# Reading a minibinder interface, mutation by mutation

The surface this binder covers on the replication initiation protein of Salmonella enterica has two neighboring parts. One is a helix bearing leucines, an alanine and an arginine. The other is a patch made largely of loops, where hydrophobic side chains sit among polar ones.

The target sequence, possibly one domain of the protein: MPFPSRPLCSDDLSHGIWRETLEDALRRPYIQANPQRRVWVLLFDVDHPLAAMAWDAAGLPPPTWTAQNPENGHAHIAYALSAPVAKSDAARLKPLRLLARIQHAMTDALSADRGYVGLITKTPNHARWCTTVGRP

The starting minibinder, with 69 residues and three helices: MEKIKFEKLEKRLRKLAKKAKKKAKNRFDFAFFLNMALGDVFDDDDDEKFKFFNKLQKARGEIFKEYYS

Here is the predicted structure of the unmutated complex.
């Protein structure tokens, strides 16, 4: 998984974010998943008790991973792209617009939070979260 | 000095939002490109701007409403 080499990360998003090496950042409960120049994963924030299973109810394929808060059931749901899409201004706009439409449709299907920016996500496999990893 | 720093960051985000509007065919495109623009503001090693993360996320929401209220 092509996480950034120096991702933004956090212990508590209300108290701040910072950069660390990828090794150290993976030990924090929150991490930047997409590098600056590429989108390799679409992220969704689902804020209800059965959030980690919302994809099945919506008829979506199994996610690449889910990371769920065991205390309230709220989850981040992740779908990795088969090929990362470049973010540069000179890049092809058709793939980016397609991603935008896909993200909107999946947000609606999952009833995900439309205000979620997707810059930082629950770190998969961190001890704070209940993580499910889909088979490739 | 801290207030001036945030105003510069918000101004940068608003400049990037104009670029995002030019790339977007609709409000969904714009939301996607605007989220990328927020990430661009944090694309360096300037630790001083990271304390404005929550404020800039709020500003992003206000900017979206200004374009697509």
């Amino acid at each position: 998984m092509p996480f950034p080499s120096r991702p933004l990360c956090s212990d508590d998003l209300s108290h701040g974010i910072w950069r660390e090496t990828l090794e150290d950042a993976l030990r924090r409960p929150y991490i930047q998943a997409n590098p600056q120049r590429r989108v390799w994963v679409l992220l969704f924030d689902v804020d209800h008790p059965l959030a980690a299973m919302a994809w099945d109810a919506a008829g979506l394929p199994p996610p690449t991973w889910t990371a769920q808060n065991p205390e309230n059931g709220h989850a981040h749901i992740a779908y990795a792209l088969s090929a990362p899409v470049a973010k540069s201004d000179a890049a092809r706009l058709k793939p980016l617009r397609l991603l935008a439409r896909i993200q909107h449709a999946m947000t609606d299907a999952l009833s995900a939070d439309r205000g979620y920016v997707g810059l930082i996500t629950k770190t998969p496999n961190h001890a704070r979260w209940c993580t499910t990893v889909g088979r490739p | 000095m801290e207030k001036i720093k945030f105003e510069k960051l918000e101004k940068r985000l608003r400049k990037l939002a104009k670029k995002a509007k030019k790339k977007a065919k609709n409000r969904f495109d714009f939301a996607f490109f605007l989220n990328m623009a927020l990430g661009d503001v944090f694309d360096d090693d300037d630790d001083e701007k990271f304390k404005f993360f929550n404020k800039l996320q709020k500003a992003r929401g206000e900017i979206f409403k200004e374009y697509y209220s």

All structures and binding outcomes here are a model's predictions, and none comes from an experiment. Each variant is compared with the parent sequence, the best design up to that point. Mutations are always in the binder.

## 1. Positions 28 and 38

The first variant changes F to Y at position 28 and L to F at position 38, helix 2 sites that touch target H104 and V117, respectively. By the model, binding is about as likely as before. Both contacts persist and F38 also reaches target L119, so the extra bulk seems tolerated, but neither mutation is kept.

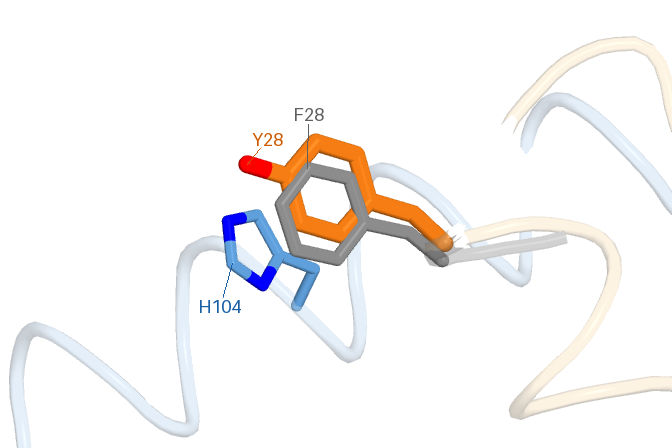
F to Y at position 28 beside target H104, with the old side chain gray, the new one orange and the target blue. Each close-up shows one of several predicted models, with close polar atoms joined by dashes; only those that persist from model to model count as bonds in the text.

## 2. Position 25

K to G at position 25 removes a loop lysine lying against the target's similarly charged R97. The predicted chance of binding hardly moves, and the parent sequence stays. Glycine only grazes R97, so relief from repulsion may offset lost packing.

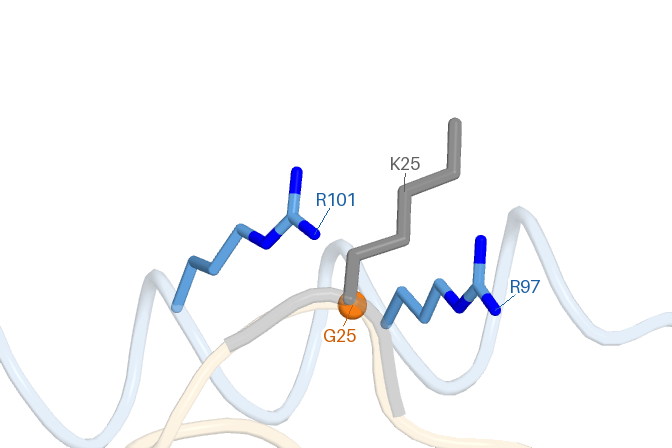
K to G at position 25, near target R97 and R101.

## 3. Position 33

F to V at position 33 replaces a helix 2 ring resting on target L96 and R97. The model finds this variant far less likely to bind and cannot place it reliably. Valine is probably too short to cover that surface, and it suits helices less well.

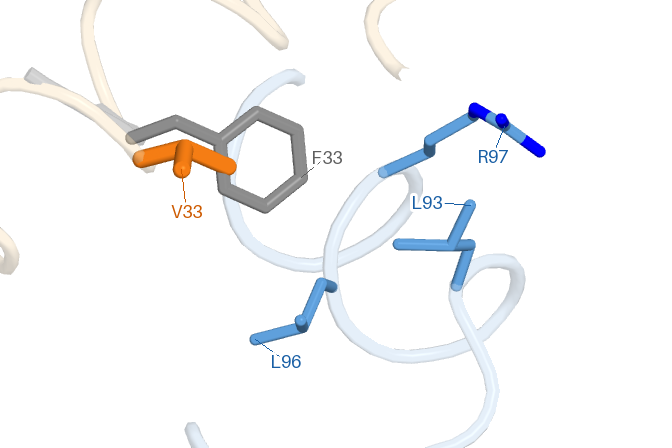
F to V at position 33, with target L93, L96 and R97.

## 4. Positions 32 and 35

Helix 2 takes F to M at position 32 and N to E at position 35. The ring lies on target L99, A100 and Q103, and the asparagine on target V117. Predicted binding becomes far less likely. With no dependable structure, this variant alone cannot show which mutation is responsible.

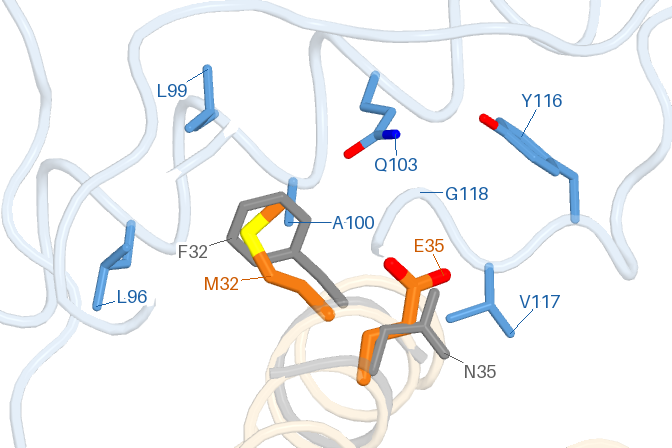
F to M at position 32 and N to E at position 35, with target L99, A100, Q103 and V117.

## 5. Position 35

N to H at position 35 alters only the asparagine touching target V117. Binding is far less likely by the model, which settles on no clear arrangement. The site may need a small side chain, leaving little room for histidine or glutamate.

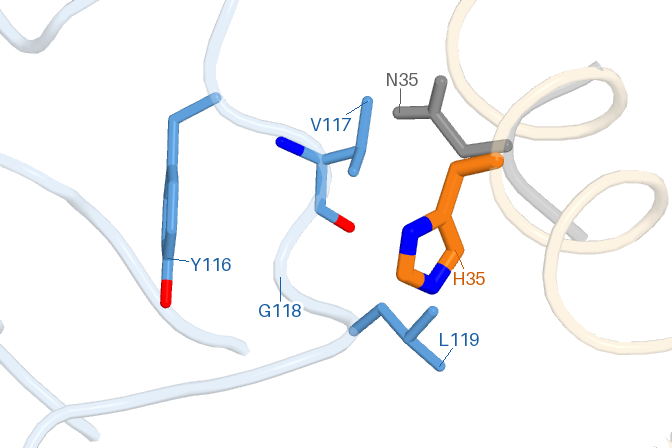
N to H at position 35, beside target Y116, V117, G118 and L119.

## 6. Position 32

F to M at position 32 now comes alone, replacing the ring on target L99, A100 and Q103. The result is less likely to bind, by the model. Methionine reaches the same residues, perhaps less snugly than a flat ring, and binder F33 loses touch with target R97. The steeper fall in variant 4 suggests that E35 adds harm there.

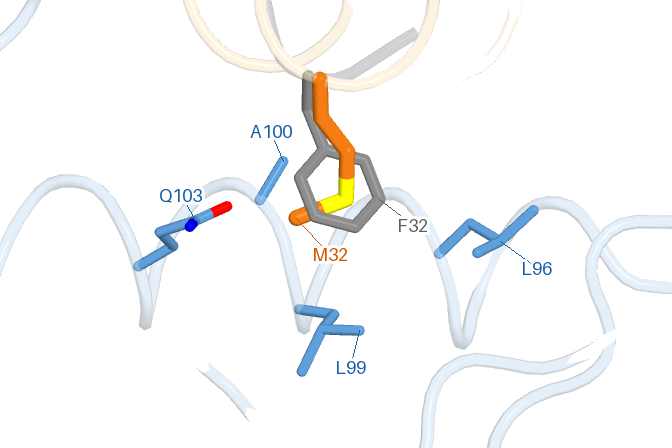
F to M at position 32, with target L96, L99, A100 and Q103.

## 7. Positions 29 and 50

D to A at position 29 removes a helix 2 salt bridge to target R97, while F to M at position 50 replaces a loop ring touching target L8, I17, W18 and R19. The model sees little difference in the likelihood of binding. A29 just brushes target A100, and M50 retains L8 and I17. The contacts do not explain why the losses cost so little. The starting design remains the parent sequence.

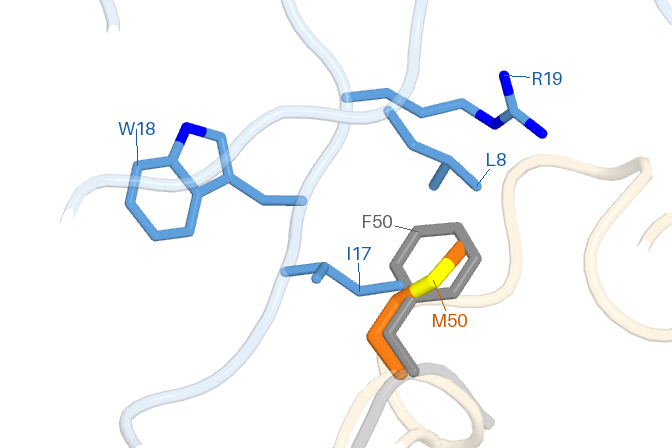
F to M at position 50, with target L8, I17, W18 and R19.

## 8. Position 39

G to L at position 39 adds a side chain where helix 2 skims target Q36 and L119. This makes binding far less likely in the model, with no trustworthy placement. Glycine may be what lets the helix approach so closely.

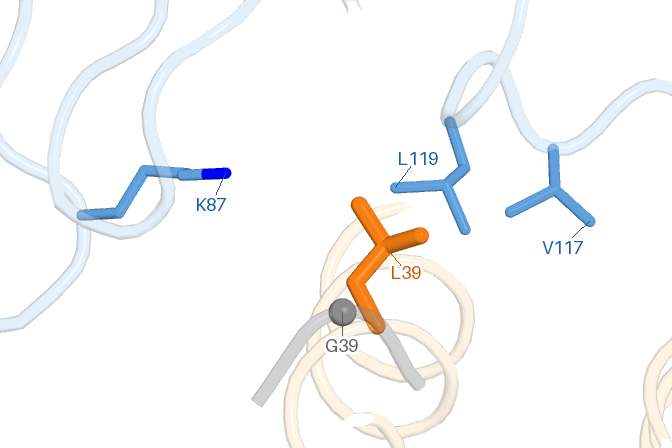
G to L at position 39, near target K87, V117 and L119.

## 9. Positions 26 and 39

N to F at position 26, a loop site without a lasting target contact, accompanies G to Q at position 39, beside target Q36 and L119. The variant is predicted to be far less likely to bind, and its placement is uncertain. Crowding at position 39 would fit both leucine and glutamine, although F26 may contribute.

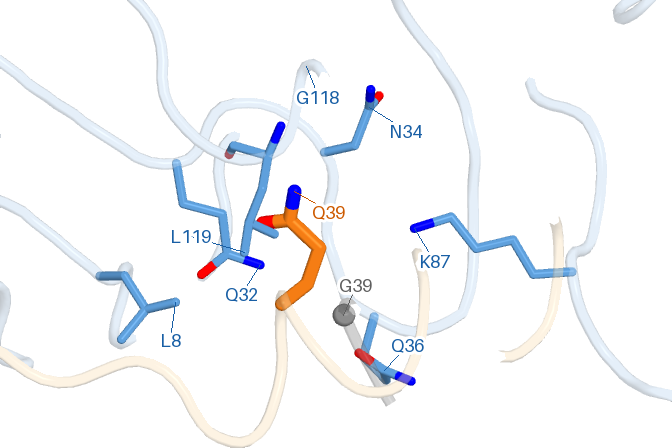
G to Q at position 39, laid onto the parent's pose near target Q36, K87 and L119.

## 10. Positions 29 and 43

Two helix 2 aspartates change: D to E at position 29, which pairs with target R97, and D to Y at position 43, which touches target Q36. By the model, this variant is more likely to bind, and it becomes the parent sequence. E29 preserves the salt bridge, while Y43 spans target Q36 and L119. The ring plausibly buries more hydrophobic surface, but the gain belongs to the pair.

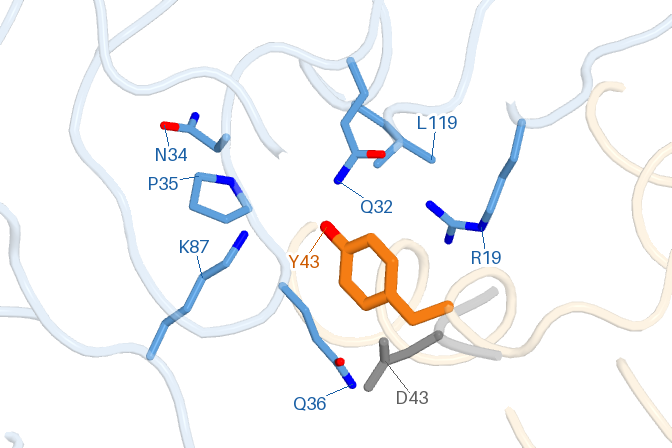
D to Y at position 43, with target Q32, Q36 and L119.

## 11. Position 60

R to K at position 60 shortens a helix 3 side chain resting on target V117 while preserving its charge. The predicted likelihood of binding rises, so K60 joins E29 and Y43 in the parent sequence. Lysine only skims target G115 and V117, but hydrogen bonds appear elsewhere: binder D44 with target Q36, and binder D45 and D47 with target R19 through backbone atoms. The slimmer residue may let the binder settle differently.

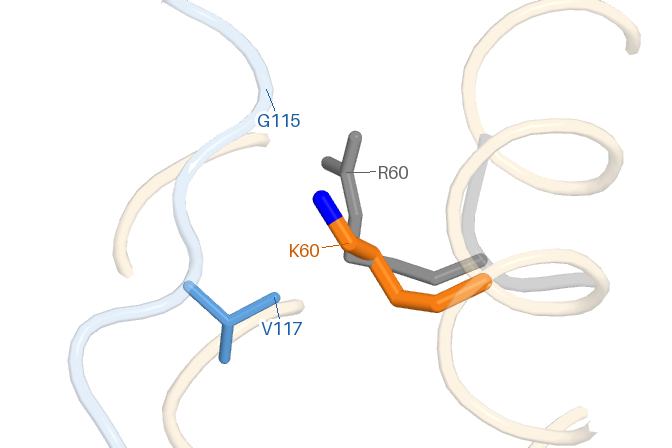
R to K at position 60, beside target G115 and V117.

## 12. Positions 50 and 51

This loop variant combines F to Q at position 50 with K to N at position 51. F50 now touches target L8 and I17, while K51 brushes target S14, H15 and G16. The model rates it less likely to bind. Q50 retains packing and a backbone hydrogen bond with I17 but loses L8, and N51 remains peripheral. Reduced hydrophobic cover is a possible cause, though neither mutation is isolated.

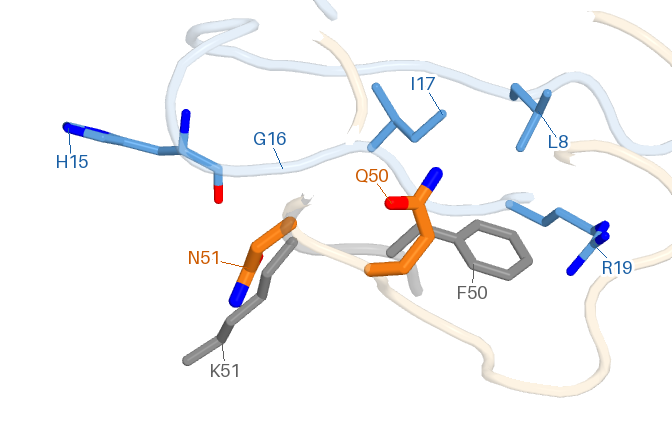
F to Q at position 50 and K to N at position 51, with target L8, H15, G16 and I17.

## 13. Positions 29 and 42

E to W at position 29 replaces the partner of target R97. Further along helix 2, F to I at position 42 changes a residue that touches target I17 and L119 and shares a backbone hydrogen bond with target R19. Modelled binding is far less likely, and no reliable complex emerges. Tryptophan's bulk, the missing F42 ring or both could be responsible.

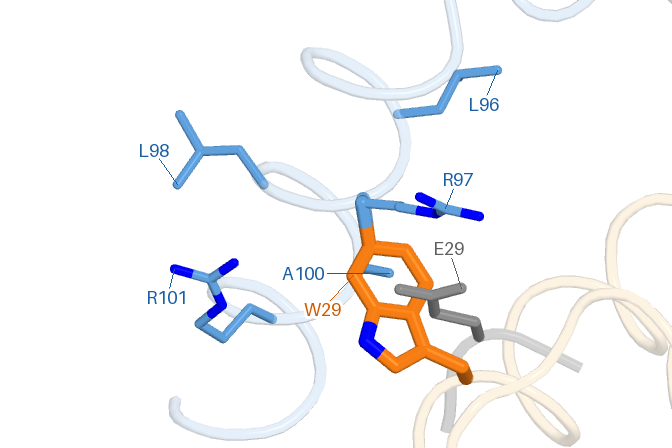
E to W at position 29, near target R97, A100 and R101.

## 14. Positions 44 and 54

D to Y at position 44 replaces a helix 2 hydrogen bond partner of target Q36, and N to F at position 54 enlarges a helix 3 residue grazing target L13 and S14. Together they make binding far less likely, by the model. F54 settles against L13 and S14, but Y44 finds no stable partner, and other hydrogen bonds to target Q36 and R19 disappear. Those losses seem to outweigh the added packing.

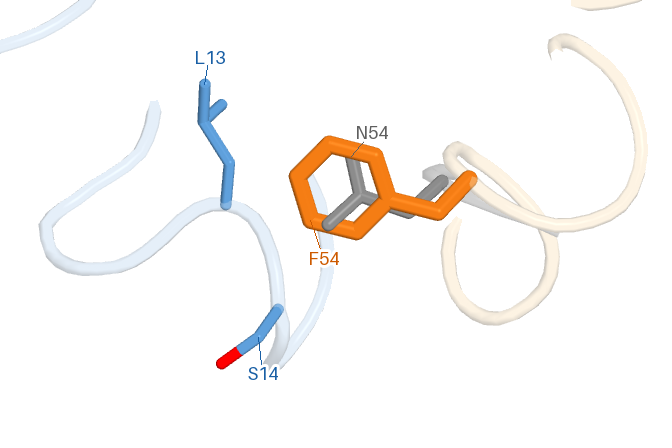
N to F at position 54, beside target L13 and S14.

## 15. Position 36

M to L at position 36 swaps a flexible helix 2 side chain spanning target K87 and L96 for a branched one. Binding becomes less likely in the prediction. Leucine touches only K87, and binder D40 and D44 lose their hydrogen bonds to target Q36. Methionine's reach probably helps seat the helix.

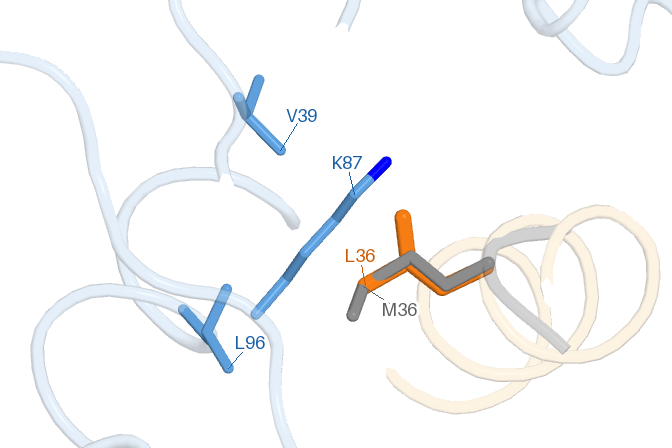
M to L at position 36, with target V39, K87 and L96.

## 16. Positions 25 and 53

K to E at position 25 reverses the loop charge beside target R97, while F to Y at position 53 adds a hydroxyl to a helix 3 ring on target L13, I17, L119 and I120. The model judges binding about equally likely, so the parent sequence stands. Y53 keeps those contacts, and binder E25 and E29 gain salt bridges to target R97 and R101, respectively. Such pairs may add little where water competes for the charges.

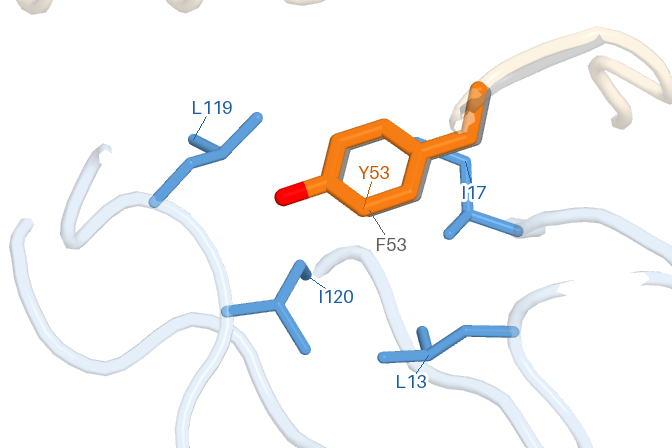
F to Y at position 53, among target L13, I17, L119 and I120.

## 17. Positions 42 and 43

F to P at position 42 and Y to E at position 43 replace adjacent helix 2 rings. F42 contacts target I17, R19 and L119, while Y43 touches target L8, Q36 and L119 and hydrogen bonds to target Q32. By the model, the variant is far less likely to bind. Neither new residue holds a steady contact, and nearby hydrogen bonds to Q36 and R19 vanish. Lost packing and helix distortion by proline are both plausible causes.

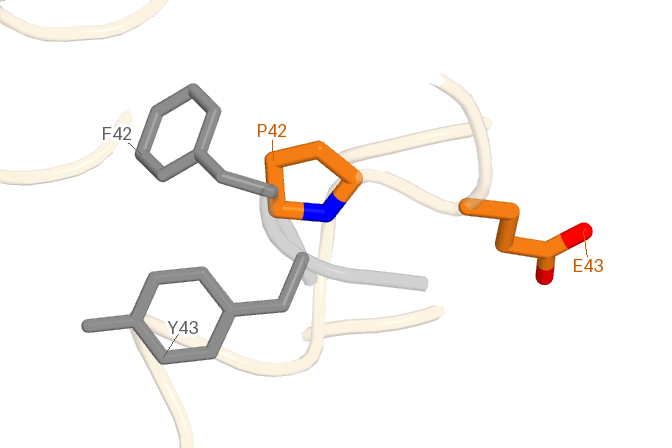
F to P at position 42 and Y to E at position 43, with the parent binder laid onto the variant's pose.

## What this target wants from a binder

The best design is variant 11, carrying D to E at position 29, D to Y at position 43 and R to K at position 60. The model is confident of its interface and finds it far more likely to bind than the starting design.

Its sequence: MEKIKFEKLEKRLRKLAKKAKKKAKNRFEFAFFLNMALGDVFYDDDDEKFKFFNKLQKAKGEIFKEYYS

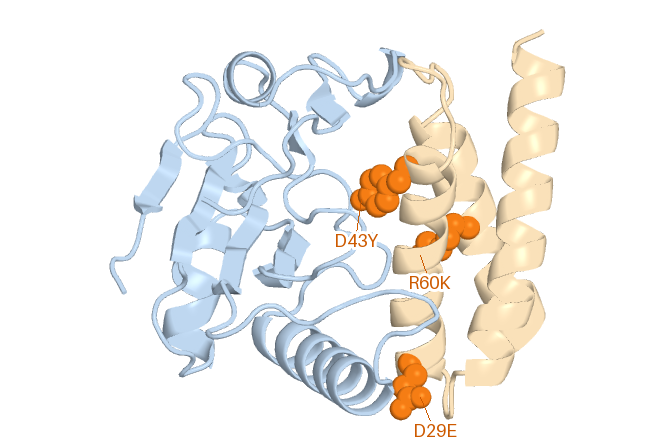
The final complex, with the target pale blue, the binder pale orange and the mutated side chains as orange spheres.

Against the target's helix, the predictions favor phenylalanines at binder positions 32 and 33, covering target L96, L99 and A100, with a long, flexible methionine at 36. Beside target V117 and L119, they favor keeping binder N35 and G39 small.

Over the patch around target L8, I17 and L119, the preferred design places aromatic rings at 42, 43, 50 and 53, although the evidence comes from paired mutations, and M50 and Y53 appear tolerated. It also has lysine at 60 and an acidic stretch that hydrogen bonds to target Q36 and R19.

The predictions argue against enlarging binder positions 35 or 39, removing the rings at 32 or 33, or giving up those hydrogen bonds. Charge pairing with target R97 appears to matter less than a close fit along helix 2.